# Editing a minibinder against a Pseudomonas histidine kinase

The target is a histidine kinase from Pseudomonas oryzihabitans, possibly just one domain of it.

Target sequence: MTDFEQRGDALTGAACPNNQFAMLDLMDDFKRVQADLARRMQARDEAMVQLFKALDTSLPMLQALAQIVDRRVTDPSLKRAAELMTTELAQLESWLAHCMQVCVSGPGGE

Starting binder: MDELKEALKKILEVLKLVKERVDEIYDAAEKRLKKGDDDDDDDDAKIPDVLGDMKDPLNKLIKRLLKLLDA

Predicted complex (target, then binder):
């Protein structure tokens, strides 16, 4: 049995319970790595949620802005830029919906 | 997941295009205000302010997405 309470005499026992202390240190290191990995996974998930929320807030504002520019500007090149922006925002909305669908489905979800 | 990463890359690509459009319209709107209208009733002065206010959120979105893709 490799209990941690075995104390060796360091002056007389050269190879005393070094394996026990090394095993305990390895278990601490493994636990620390697992906690760090869980923390990183949670932080990534939270960053994804914040990204989706910020996009969901910003998209309608940008879409409205593009419409306002298109209505108020008579310069053909500026009207084209506003129309392209509207098209690109629609593409962004579609990719955002797809990305959220992938997140909900996940590798193991049906 | 490779599919999620690809979708995020597409979002980044389109965000960069949208930022380019905002910058283009902002610069043009600013030049129109510089020419000046004689009429104070024109609300065109507000368009550059609103466009400018969207630049920082767009840049932040791009930076957030780049961090996610690098992680």
């Amino acid at each position: 049995m490799t209990d941690f309470e075995q104390r060796g005499d360091a002056l007389t026992g050269a190879a005393c319970p070094n394996n026990q202390f090394a095993m305990l240190d390895l278990m601490d290191d493994f636990k620390r790595v697992q906690a760090d990995l869980a923390r990183r996974m949670q932080a990534r998930d939270e960053a994804m949620v914040q990204l989706f929320k910020a996009l969901d807030t910003s998209l309608p504002m940008l879409q409205a802005l593009a419409q306002i520019v298109d209505r108020r500007v008579t310069d053909p090149s500026l009207k084209r830029a506003a129309e392209l922006m509207t098209t690109e925002l629609a593409q962004l909305e579609s990719w955002l919906a797809h990305c959220m669908q992938v997140c909900v489905s996940g590798p193991g979800g049906e | 997941m490779d599919e999620l990463k690809e979708a995020l890359k597409k979002i980044l690509e389109v965000l960069k295009l949208v930022k380019e459009r905002v910058d283009e319209i902002y610069d043009a709107a600013e030049k129109r205000l510089k020419k000046g209208d004689d009429d104070d009733d024109d609300d065109d002065a507000k368009i550059p302010d609103v466009l400018g206010d969207m630049k920082d959120p767009l840049n932040k979105l791009i930076k957030r997405l780049l961090k996610l893709l690098d992680a």

All structures and binding effects here are computational predictions, with no experimental measurement behind them.

## The binder's two helices

What happens with L to I at position 8, where the leucine in the binder's first helix rests against target M48 and C99? Predicted affinity falls, and the starting design remains the reference, the best design so far. The model cannot place this candidate reliably. Isoleucine is the same size as leucine but branches next to the backbone, so shape probably matters here as well as hydrophobicity.

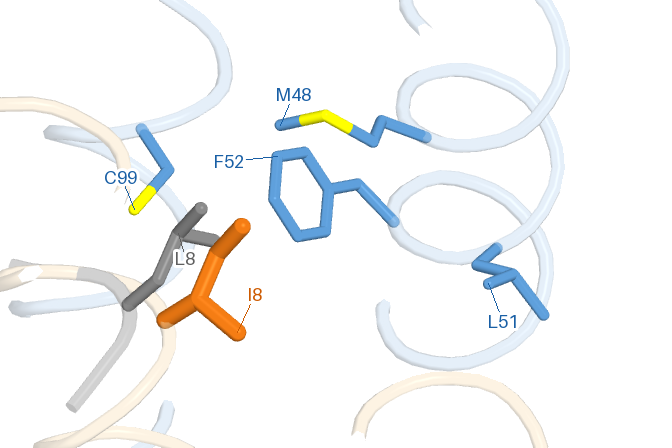
L to I at position 8 beside target M48 and C99, with the old side chain gray, the new one orange and target residues blue. The close-ups each come from a single predicted structure, whose polar contacts are dashed; only those that persist from model to model count as bonds in the text.

How does the binder fare with L to W at position 4, I to V at position 25 and L to Q at position 51? The original residues touch target M48 and C103, target V69 and A81, and target L65, respectively. The combination is expected to reduce affinity and is dropped. No dependable complex emerges. Added bulk, a shorter side chain or a polar amide in a nonpolar patch could each be responsible.

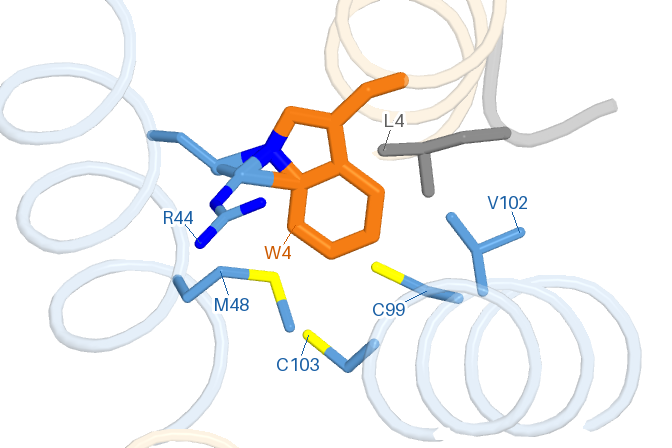
L to W at position 4, near target M48, C99 and C103.

What about L to V at position 68, where the second helix meets target A47, M48 and L51? Predicted affinity rises, and this candidate becomes the reference. Valine keeps the same partners while packing shifts elsewhere: binder L4 gains target C99 as binder A7 and I11 lose it, binder V18 takes over target M85 from binder V22, and binder I25 reaches target A82. The smaller side chain may let the helices settle differently.

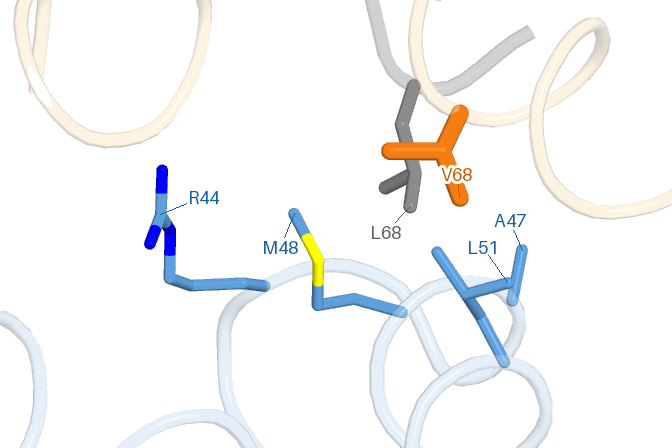
L to V at position 68, facing target A47, M48 and L51.

Take V to T at position 18, E to R at position 24 and L to I at position 65: how does binding respond? Binder V18 lies against target M85 and L89, binder E24 grazes target L78 and A81, and binder L65 meets target L51. This candidate is less likely to bind, by the model, and is set aside. Its placement is uncertain. A hydroxyl among nonpolar neighbours may be costly, though the charge reversal and altered branching could also contribute.

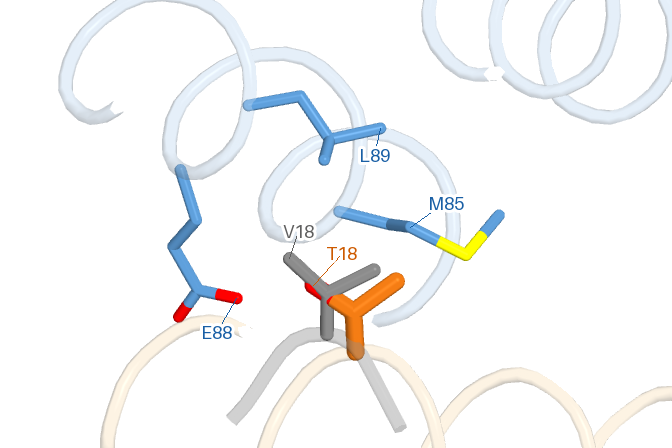
V to T at position 18, beside target M85, E88 and L89.

What follows from L to W at position 15, L to F at position 61 and A to G at position 71? Binder L15 touches target L92, binder L61 touches target A54 and L55, and the terminal alanine has no lasting partner. Predicted affinity falls sharply, so the reference stands. The model finds no convincing arrangement. The aromatic rings may crowd spaces that suit leucine, but no single edit can be blamed.

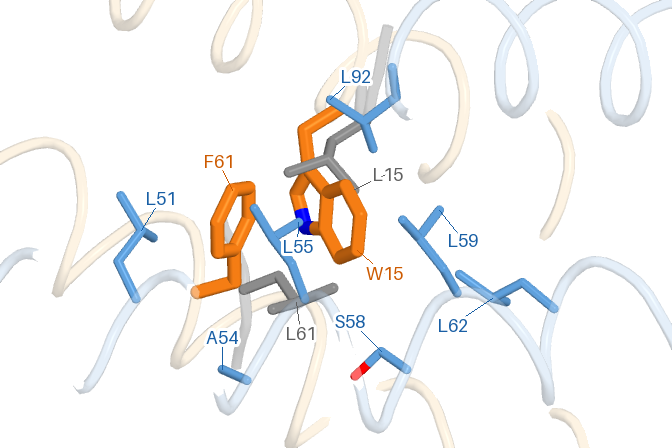
L to F at position 61 and L to W at position 15, with target A54, L55 and L92.

## Around target C99, M61 and E88

What do L to K at position 4 and K to E at position 10 do, given that binder L4 covers target C99 and C103 and binder K10 leans on target W95? The pair is predicted to impair binding and is not kept. Neither new residue holds a steady contact, and binder E3 loses its hydrogen bond to target H98. Lysine is probably a poor partner for the cysteines, while glutamate offers less hydrocarbon to lay against the tryptophan.

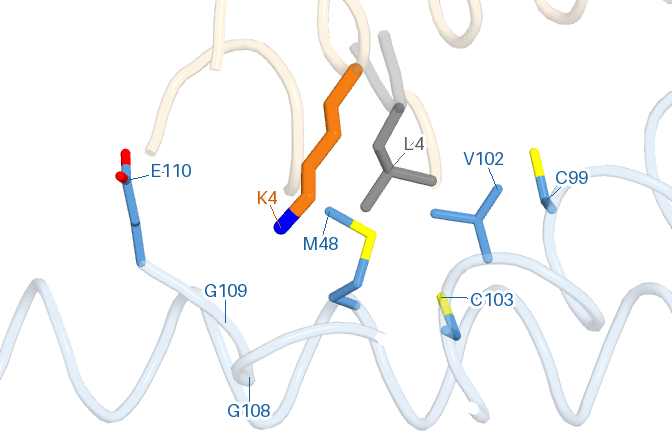
L to K at position 4, near target C99, V102 and C103.

Consider L to F at position 8, V to A at position 14 and L to I at position 51: what is the result? In the reference, these positions contact target M48, F52 and C99, target E88 and L92, and target V69, respectively. The candidate is much less likely to bind, by the model, and is discarded. It has no trustworthy position on the target. Both replacements of binder L8 fit a preference for leucine's shape, although the other edits here may also weaken packing.

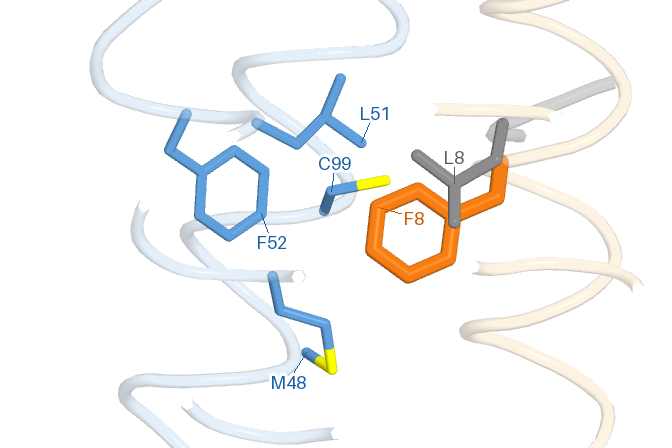
L to F at position 8, among target M48, F52 and C99.

Where do P to Y at position 57 and L to T at position 61 lead? The proline touches target M61, and the leucine sits on target A54 and L55. These edits are expected to reduce affinity greatly and are left behind. The docking becomes uncertain. Small, polar threonine may leave the leucine's patch uncovered, but its effect cannot be separated from the tyrosine's.

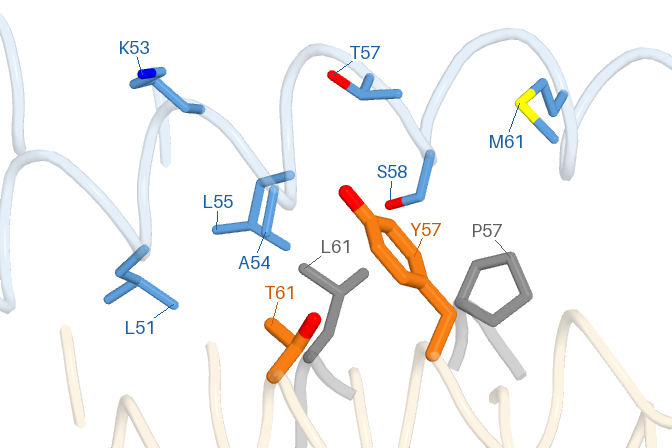
L to T at position 61 and P to Y at position 57, near target A54, L55 and M61.

How does R to I at position 21 play out, when the arginine lies along target L84 and M85 and forms a salt bridge with target E88? Predicted affinity falls steeply, and the arginine stays. The model no longer settles on a binding mode. Arginine probably does double duty, packing with its long stem and pairing its charged tip with glutamate, whereas isoleucine has neither the reach nor the charge.

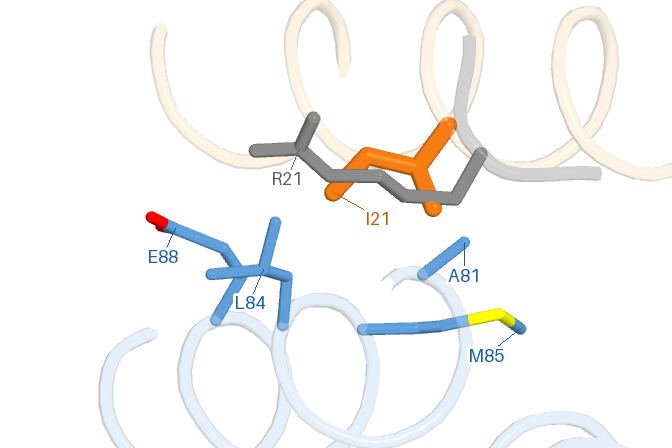
R to I at position 21, beside target L84, M85 and E88.

And V to I at position 14, where valine contacts target E88 and L92? Predicted affinity is about the same, so the reference is unchanged. Isoleucine keeps these partners and adds target Q91. Elsewhere, gains such as binder M54 meeting target M61 come with losses such as binder L58 leaving target L62, and these may cancel out.

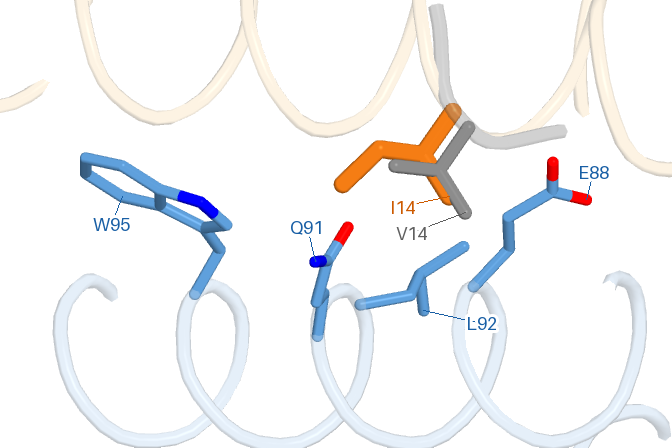
V to I at position 14, facing target E88, Q91 and L92.

## The loop, the tail and the helix faces

What comes of D to Q at position 40 and A to M at position 71, in the binder's connecting loop and tail, where neither residue has a steady target contact? Predicted affinity rises substantially, and this candidate is the new reference. The glutamine remains free, but the methionine settles against target A43, R44 and A47. Its long, flexible side chain plausibly extends the interface, although removing a charge from the acidic loop may help too.

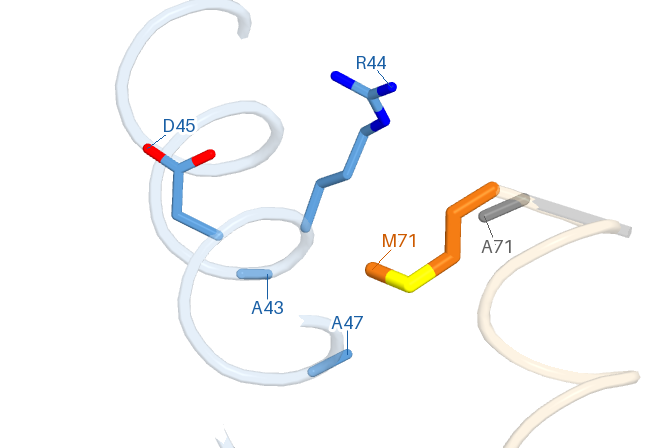
A to M at position 71, beside target A43, R44 and A47.

What is the effect of E to V at position 3 with P to F at position 57? The glutamate hydrogen-bonds to target H98 and touches target V102, while the proline meets target M61. Predicted affinity hardly moves, and neither edit is retained. Valine only brushes the glutamate's former partners, while phenylalanine spreads over target M61, L62 and L65. New packing may offset the lost hydrogen bond, or neither may matter much.

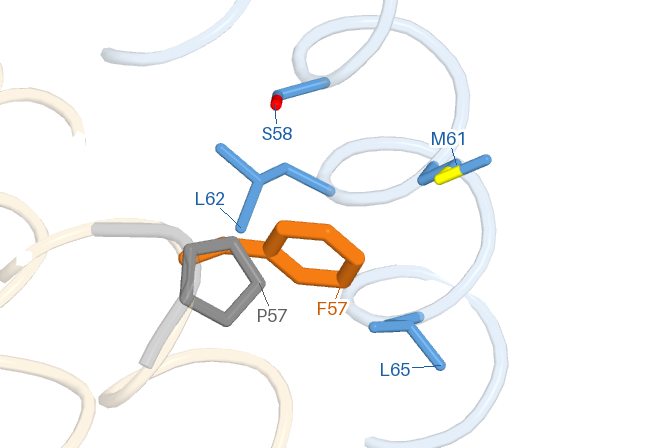
P to F at position 57, near target M61, L62 and L65.

How about L to K at position 61, where leucine now nestles against target A54, L55 and S58? The edit is predicted to impair binding severely and is rejected. No reliable complex is found. Burying a charge here is probably expensive. Candidates with phenylalanine or threonine at this position also fare badly, albeit with other edits, which suggests a need for a medium-sized nonpolar side chain.

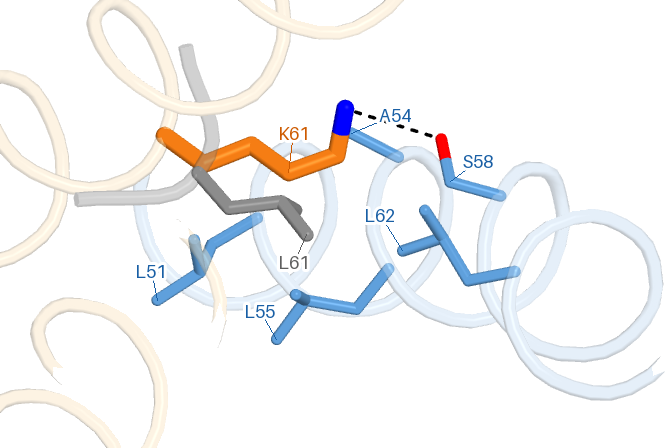
L to K at position 61, against target A54, L55 and S58.

What do E to K at position 3, V to I at position 14 and R to K at position 64 do together? Binder E3 engages target H98 and V102, binder V14 touches target E88 and L92, and binder R64 rests on target L51. The set is expected to enhance affinity, and all its edits pass into the reference. Binder K3 has no steady partner, binder I14 again adds target Q91, binder K64 moves to target A54, and binder L8 loses target C99. The contacts do not clearly explain the gain. Since the isoleucine alone is neutral in an earlier reference, the lysines or the combination may matter.

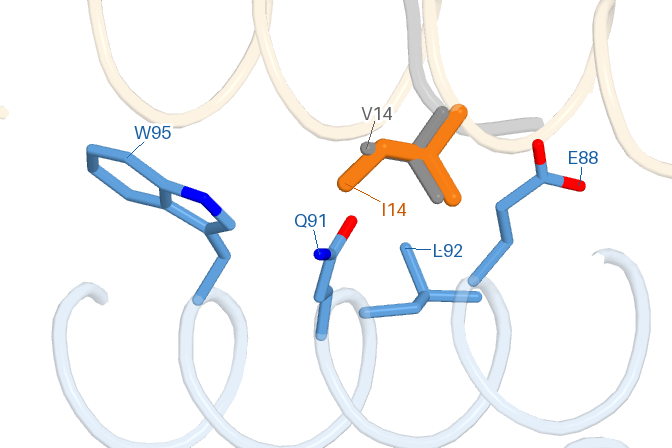
V to I at position 14, alongside target E88, Q91 and L92.

## Side chains along the middle of the interface

How does the model judge V to A at position 50, M to V at position 54 and K to L at position 55? Binder V50 covers target L65 and V69, binder M54 spans target L62, L65, A66 and M85, and binder K55 has no regular partner. Predicted affinity falls, and the reference holds. The alanine only skims target L65, the valine keeps just target L62 and L65, and the leucine finds no partner. The shorter side chains probably underfill this hydrophobic surface, despite some new packing by the first helix.

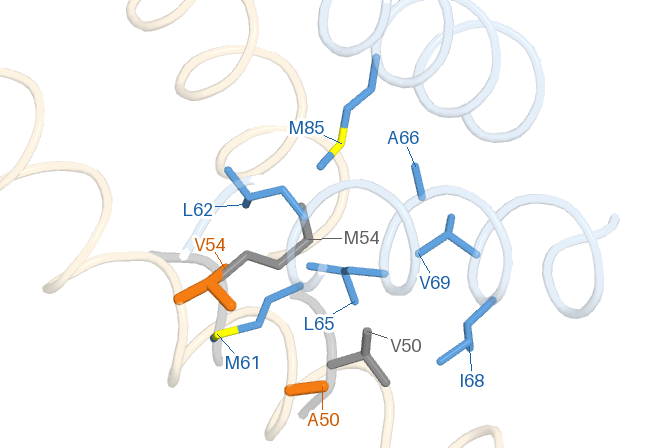
M to V at position 54 and V to A at position 50, near target L62, L65, V69 and M85.

What happens with K to N at position 10, R to A at position 32 and L to F at position 65? The lysine touches target W95, the arginine forms a salt bridge with target D75, and the leucine meets target L51. This candidate is far less likely to bind, by the model, and is not adopted. Asparagine and phenylalanine keep the old partners, but the salt bridge disappears. Binder K64 also loses target A54, and binder M71 loses target A43 and A47. Both the missing charge pair and a bulky ring displacing the tail are plausible causes.

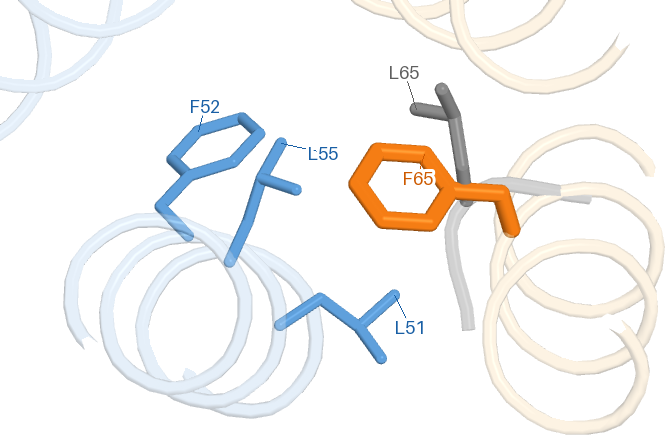
L to F at position 65, beside target L51, F52 and L55.

How does V to A at position 22 fare, where valine makes only glancing contact with target M85? Expected affinity is essentially unchanged, and the valine stays. Alanine touches that residue just as lightly, and a salt bridge appears between binder D43 and target R72 without evident benefit. Position 22 seems to contribute little.

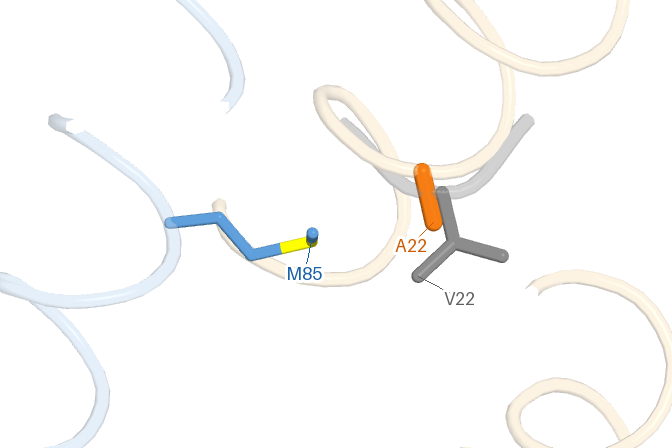
V to A at position 22, near target M85.

What about Y to S at position 26, where tyrosine has no persistent target contact? Predicted binding stays about level, so the reference is kept. Serine makes no steady contact either, which probably explains why so large a change in size matters so little.

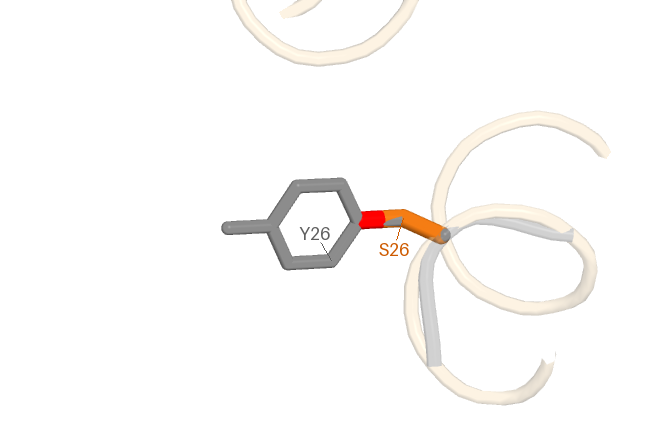
Y to S at position 26, with no target residue close enough to draw.

## What the target asks of a binder

The best design carries E to K at position 3, V to I at position 14, D to Q at position 40, R to K at position 64, L to V at position 68 and A to M at position 71. Its interface is modelled with confidence, and its predicted binding is far better than the starting design's.

Final binder: MDKLKEALKKILEILKLVKERVDEIYDAAEKRLKKGDDDQDDDDAKIPDVLGDMKDPLNKLIKKLLKVLDM

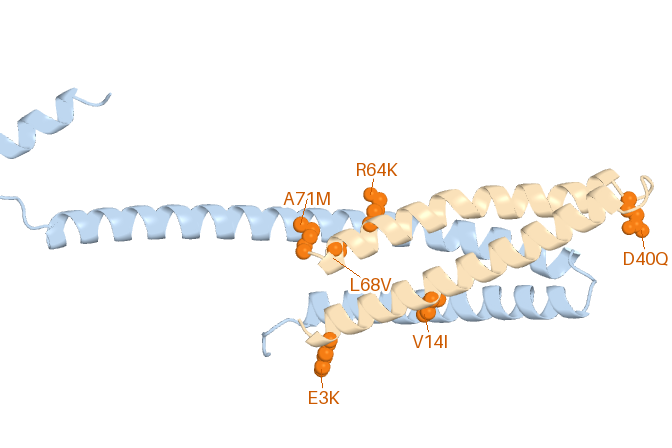
The whole final complex, with the target pale blue, the binder pale orange and side chains that differ from the start as orange spheres.

The predictions favor well-fitted nonpolar side chains on both binder helices. Single edits give the clearest evidence: leucine at position 8 against target M48, leucine at 61 against target A54, L55 and S58, and the smaller valine at 68 against target A47, M48 and L51. Combined edits suggest keeping binder L4 on target C99 and C103, and binder V50 and M54 on the patch around target L65. They also favor methionine at 71, reaching target A43, R44 and A47.

Among charged residues, the predictions strongly favor arginine at binder position 21, paired with target E88, and more tentatively arginine at 32, paired with target D75. Binder positions 22 and 26 tolerate smaller side chains. The changes to avoid, by the model, are charges in the nonpolar patches, shortened side chains at 50 and 54 together, and probably aromatic rings in place of the interface leucines.